An arginine on a strand of the DUF167 domain-containing protein from Pirellulaceae presents its long, positively charged side chain to a nanobody. The site around it spans neighboring strands, loops and a helix. All structures here are computed, and every statement about binding rests on a prediction, not a measurement.

Target sequence: MIEVAVHAKPGASKNVVGGTHDGRLQVRVTAPADKGKANAAIRKVLGKALSIPPSSIELISGATSRQKRFAIDADAQTADRIQNELQRLMTSG

Starting nanobody: QVQLVESGGGVVQAGGSLRLSCAASGSIKNIESMAWYRQAPGNVRRLVAAIYIIINTINYEDSVRGRFTISRDNAENTVSLQMNSLKPEDTAIYYCNVTRLNISTGIIVKSWGQGTQVTVSS

Predicted structure:
Amino acid sequence: MIEVAVHAKPGASKNVVGGTHDGRLQVRVTAPADKGKANAAIRKVLGKALSIPPSSIELISGATSRQKRFAIDADAQTADRIQNELQRLMTSG
Amino acid sequence: QVQLVESGGGVVQAGGSLRLSCAASGSIKNIESMAWYRQAPGNVRRLVAAIYIIINTINYEDSVRGRFTISRDNAENTVSLQMNSLKPEDTAIYYCNVTRLNISTGIIVKSWGQGTQVTVSS
């Protein structure tokens, strides 16, 4: 299991995963700042960016904050791939 | 590495109070959260209370809200759990948890204490 710190930007013009804000992966979603809608959208775009199902991604904290923490249920090999992809996403931005 | 040392566990009668303390030492950078978990016999380890430092938020499990208070002393890197109005259902091993952010990967790194037993007799 991996936990990822995210800086969320709801209400964006498009869905984008990449870049960093204060050490956190930046996630932009078109969904409105309505906490339930934005959080669901973030799980979907993050799942797509990491090539994992959204059902393996759970919001742990920050439901009403732009600074969110998600848990990802993954085996050891999948976890290694995700860590490498996160580092790549953090530097693309 | 981070080392966590828990103290304050013990045996207490229902309605009583205990204060758990956890001191963190070692390489303590970019702390994201400090928390207490508990594990009753035959059950999974569950969150009791957490301080999420960056978002300045405190969360409690519903069953302890109003009875337990989590607090932090920044100068000593200590997290404490004041447990009041204790019930037999609160009997468990209590574990200290500290998480840190790896700013290169955005990944949260966890550290755990060895656990301290709390037993509430009726």

Numbering runs sequentially along each chain rather than following an antibody scheme. The arginine is target R69, which hydrogen bonds to binder S33 in CDR1 and T99 in CDR3. Binder E32 forms a salt bridge with target R24, while CDR2 rests against target S61 and Q67. In CDR3, G106 and I108 pair through their backbones with target A5 and E3. Each design makes replacements in the working design, the best binder so far, and is compared with it.

The first design, S33I, has a negative predicted effect. Binder S33 offers a hydroxyl to target R69, and with isoleucine there the complex cannot be modelled reliably. A bulkier, nonpolar side chain is probably a poor partner for the arginine.

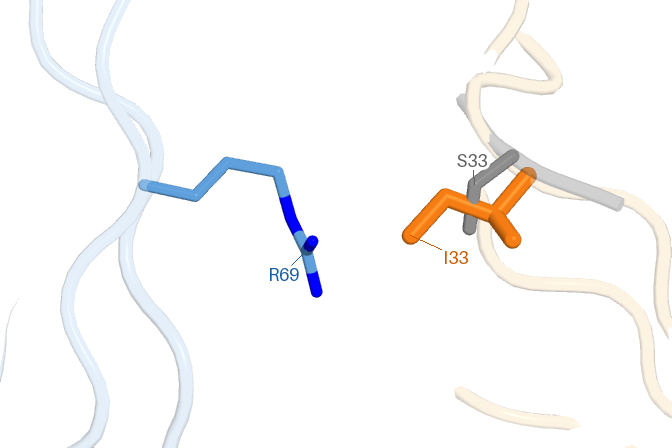
S33I beside target R69, with the old side chain gray, the new one orange and target residues blue. Dashes in these pictures mark polar contacts in a single prediction; the description keeps to bonds found in a majority of the models.

S33D+G106Y is computed to be unfavorable. No dependable binding mode emerges, although aspartate could in principle pair with target R69. Tyrosine also puts a large ring where the binder's backbone meets target A5, so either replacement could be responsible.

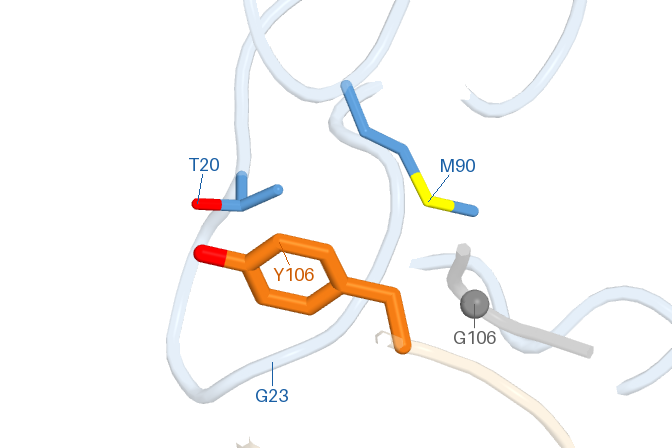
G106Y with target T20, G23 and M90.

With S33W+G106R comes a predicted loss. Two very small residues, hydrogen bonded to target R69 and A5 respectively, become very large, and the binder's placement is uncertain. Crowding is plausible at either position.

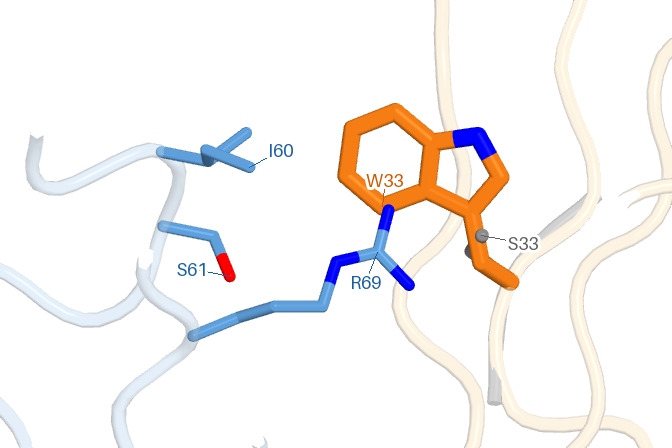
S33W, laid onto the earlier design's pose, near target I60, S61 and R69.

For I54Y+L101T, the predicted effect is negative. In the working design, I54 in CDR2 lies against target Q67, and L101 in CDR3 covers target G23 and R24. One grows and the other becomes shorter and more polar, but without a trustworthy model their effects cannot be separated.

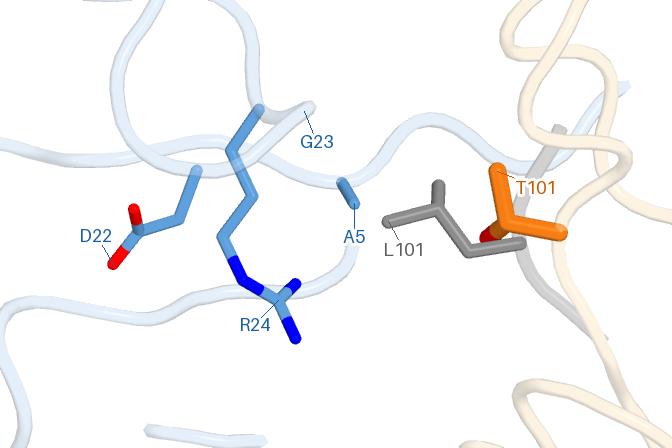
L101T, laid onto the earlier design's pose, with target A5, D22, G23 and R24.

G106A brings a large predicted gain. Alanine keeps the backbone hydrogen bond with target A5 and adds packing against target R24, L25 and M90. Its methyl group appears to fill a small, largely nonpolar hollow that glycine leaves empty, and it may also steady the backbone pairing. The working design now carries A106.

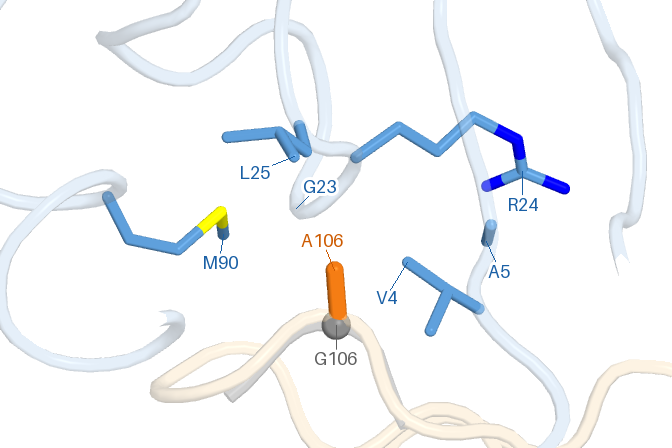
G106A among target V4, A5, G23, R24, L25 and M90.

S104Q+I108K is computed to be strongly unfavorable. Binder S104 only grazes the target helix at L86, Q87 and M90, whereas I108 pairs with the backbone of target E3 and lies across E3, A5 and R69. The new complex is too uncertain to interpret. Lysine is the likelier culprit, since it gives up a strand-favoring hydrophobic residue and brings positive charge near target R69.

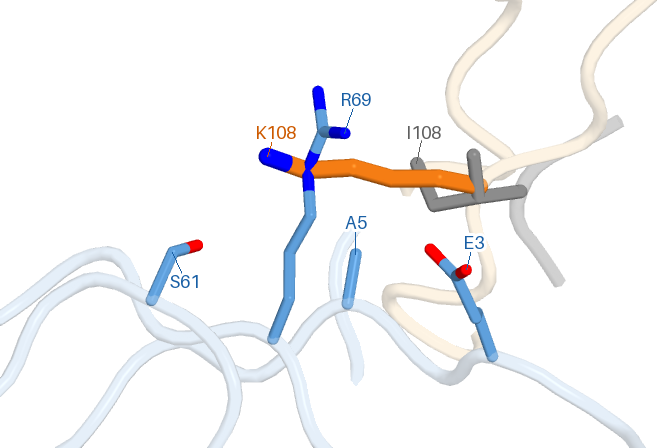
I108K, laid onto the earlier design's pose, near target E3, A5, S61 and R69.

A large predicted loss follows L101A. Leucine rests on target G23, and once it is shortened the binder has no well-defined placement. Glycine leaves its backbone exposed, and alanine is probably too short to cover it.

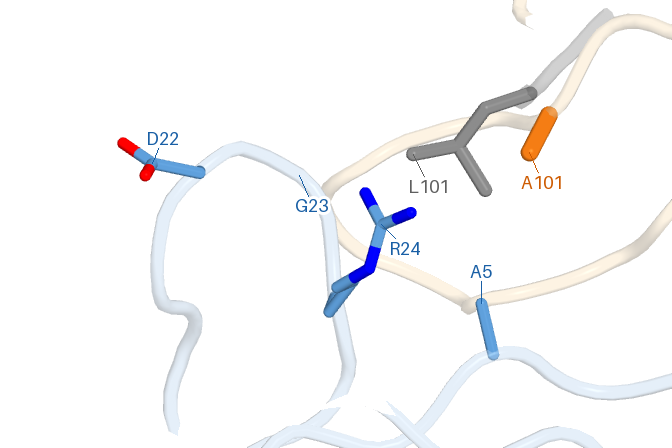
L101A, laid onto the earlier design's pose, with target A5, D22, G23 and R24.

The predicted effect of E32Y+K110R is strongly negative. Binder E32 and K110 originally form salt bridges with target R24 and E3. The variant docks differently, with Y32 hydrogen bonding to and packing against target Q87 and T91, and R110 pairing with target D80. These contacts belong to another arrangement and apparently do not make up for the one abandoned.

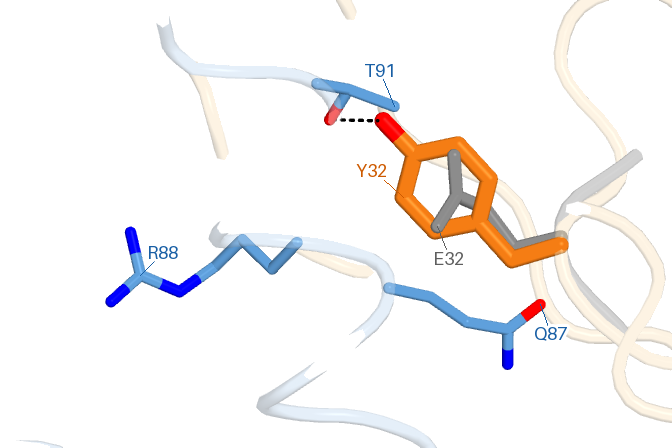
E32Y near target Q87, R88 and T91, with the old binder laid onto the new pose.

L101R is also computed to be highly unfavorable. Leucine's contact with target G23 gives way to an unreliable model. Arginine has ample length, but its charge would sit near target R24. Together with the alanine result, this suggests that both size and nonpolar character matter here.

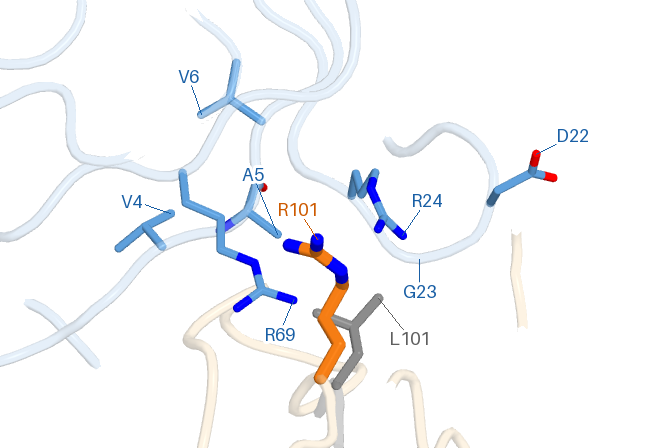
L101R, laid onto the earlier design's pose, among target V4, A5, V6, D22, G23, R24 and R69.

T99S+N102Y gives a predicted loss. Binder T99 only brushes target R69 in the working design, while S99 hydrogen bonds to it. Binder S33 also regains its bond to R69, and Y52 settles against target S61. Y102, however, makes no lasting contact where asparagine lightly touched target G23. The contacts do not explain the loss.

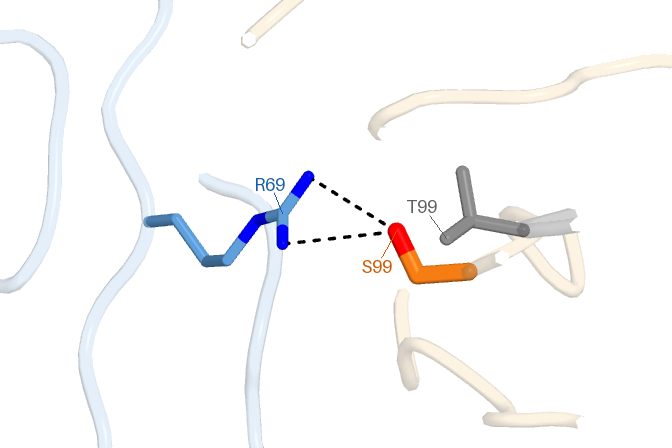
T99S beside target R69.

I103T+I107V leaves predicted binding essentially unchanged. Threonine rests on target G23 just as isoleucine does. Valine keeps the contact with target I2 but no longer reaches Q83 and L86 on the helix. The interface seems to tolerate this trimming, and the working design stays as it is.

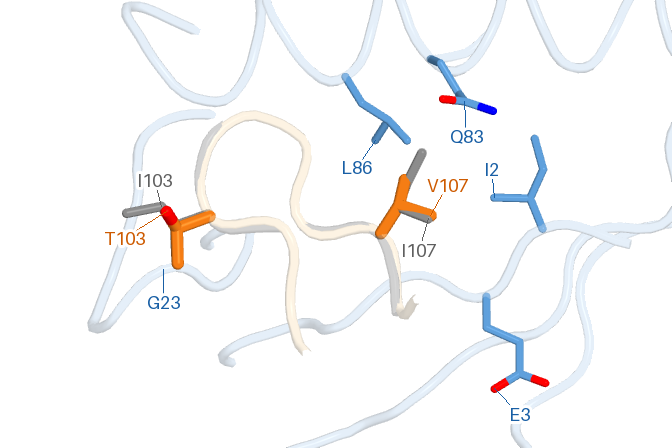
I107V and I103T with target I2, E3, G23, Q83 and L86.

For L101F+I103T the predicted loss is large. Phenylalanine extends leucine's contact with target G23 to A5 and R24, while T103 stays on G23. Since T103 was tolerated in the previous design, suspicion falls on the ring, which may fit awkwardly despite touching more of the target.

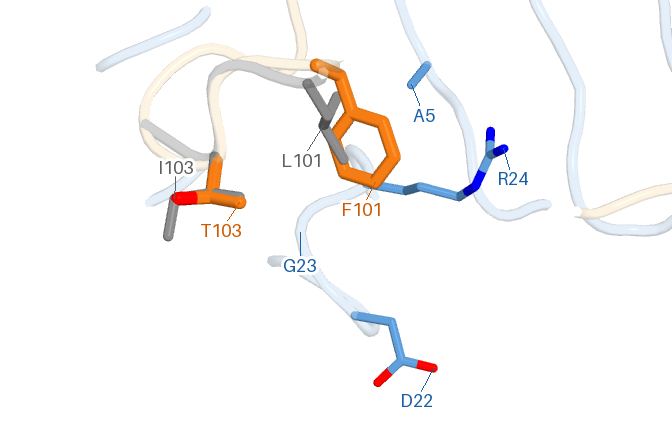
L101F and I103T with target A5, D22, G23 and R24.

N102D+A106S is computed to be unfavorable. Serine retains alanine's contacts and adds hydrogen bonds to the backbone of target A5 and L25, while D102 loses asparagine's faint contact with target G23. The new bonds may not repay the cost of burying a hydroxyl, or the aspartate may be at fault.

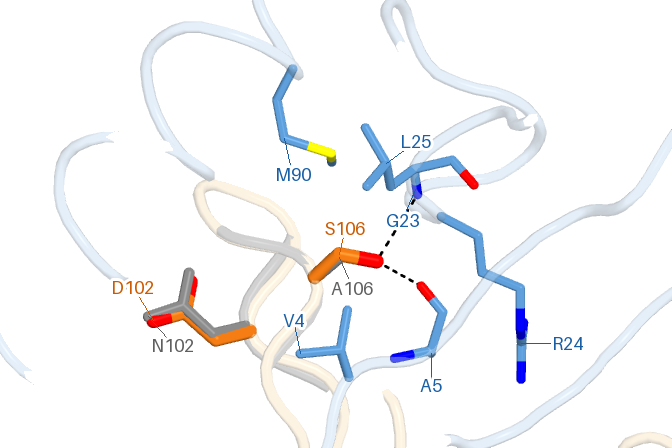
A106S and N102D with target V4, A5, G23, R24, L25 and M90.

L101I+K110L has a strongly negative predicted effect, and no convincing complex is found. Isoleucine branches closer to the backbone than leucine and may cover target G23 less well. L110 also cannot form lysine's salt bridge with target E3, so the cause remains open.

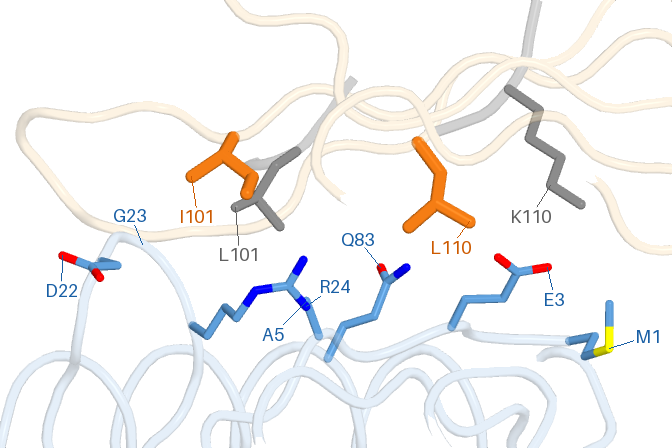
L101I and K110L with target M1, E3, A5, D22, G23, R24 and Q83.

A106I produces a large predicted loss. Alanine fits against target R24, L25 and M90, but with isoleucine the binder cannot be placed with confidence. The hollow seems to have room for a methyl group and little more, and overfilling it would likely disturb the backbone bond to target A5.

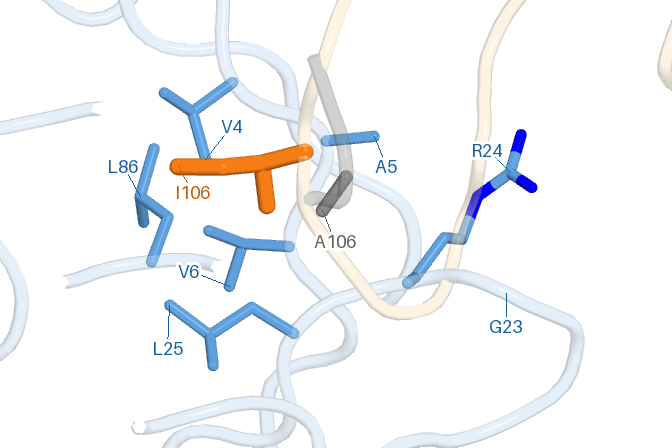
A106I, laid onto the earlier design's pose, among target V4, A5, V6, G23, R24, L25 and L86.

The predicted effect of S104R+A106G is negative. R104, like serine, only skims target Q87 and M90. Glycine keeps the backbone bond to target A5 but surrenders the packing against R24, L25 and M90. Because this reverses the favorable G106A, the missing methyl group is the likely cause.

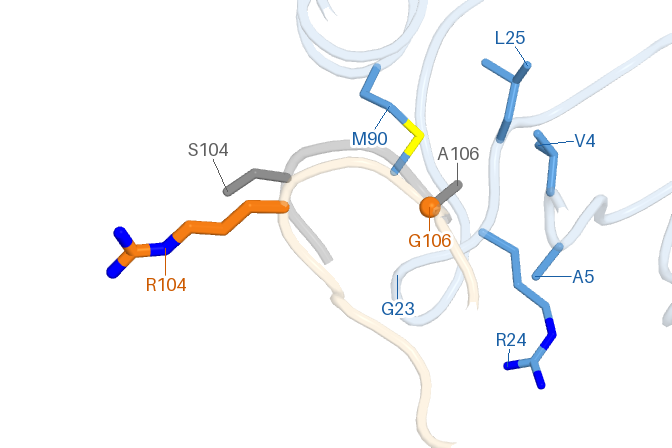
A106G and S104R with target V4, A5, G23, R24, L25 and M90.

T99S+I103K yields a predicted gain. Lysine preserves isoleucine's packing on target G23 and adds a salt bridge with target D22, a good use of a long hydrocarbon stem with a charged tip. S99, like threonine, hardly reaches target R69, but binder S33 bonds to R69 again and Y52 meets target S61. The salt bridge is an appealing explanation, though it is not tested alone. Both replacements enter the working design.

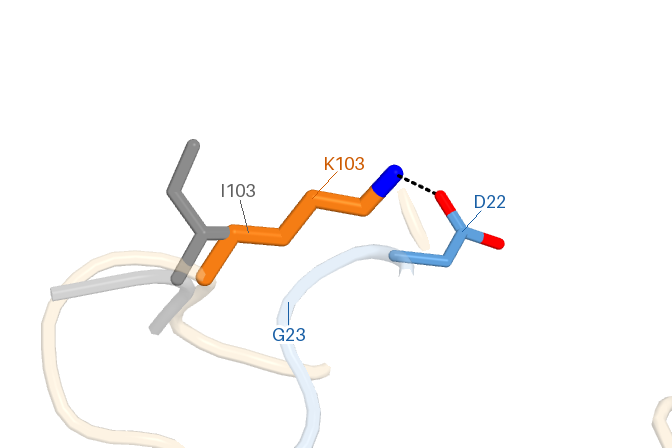
I103K with target D22 and G23.

S104E+K110S is computed to be favorable. E104 remains at the fringe of target Q87 and M90, and S110 gives up the salt bridge with target E3 without finding another partner. Elsewhere, binder S99 now hydrogen bonds to target R69 and I108 packs against target A5. CDR3 may be seating itself better, but the replaced residues' own contacts do not account for the gain. Both are kept.

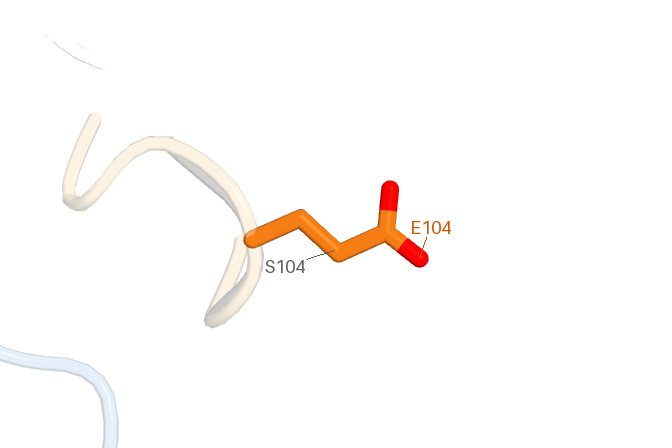
S104E, with no target residue close enough to be drawn.

This last design is the best overall. It carries T99S+I103K+S104E+G106A+K110S, has a confidently modelled interface, and shows a large predicted gain over the starting nanobody.

Final nanobody: QVQLVESGGGVVQAGGSLRLSCAASGSIKNIESMAWYRQAPGNVRRLVAAIYIIINTINYEDSVRGRFTISRDNAENTVSLQMNSLKPEDTAIYYCNVSRLNKETAIIVSSWGQGTQVTVSS

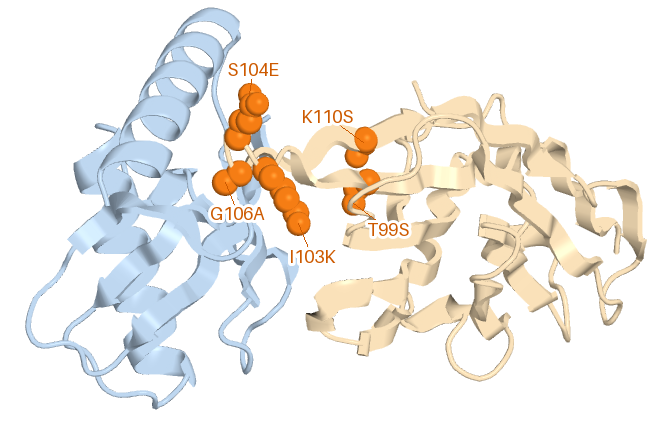
The final complex, with the target pale blue, the binder pale orange and side chains that differ from the start as orange spheres.

Against this target, the predictions favor a CDR3 whose backbone pairs with target A5 and E3 through binder positions 106 and 108. The clearest preference is for alanine at 106, facing target R24, L25 and M90. Leucine is preferred at 101, over target G23 and R24. Hydrophobic residues at 107 and 108 complete this core, with valine apparently tolerated at 107.

Around the core, the favored design offers small hydroxyl side chains at 33 and 99 to target R69, glutamate at 32 to target R24, and lysine at 103 to target D22. Its CDR2 residues Y52, I54 and I55 lie against target S61, Q67 and R24. A salt bridge from 110 to target E3 appears dispensable. The predictions argue against bulk at 33 or 106, against shortening, charging or reshaping L101, and, less certainly, against lysine at 108. Extra contacts alone do not ensure a predicted gain on this surface, where close fit seems to matter more.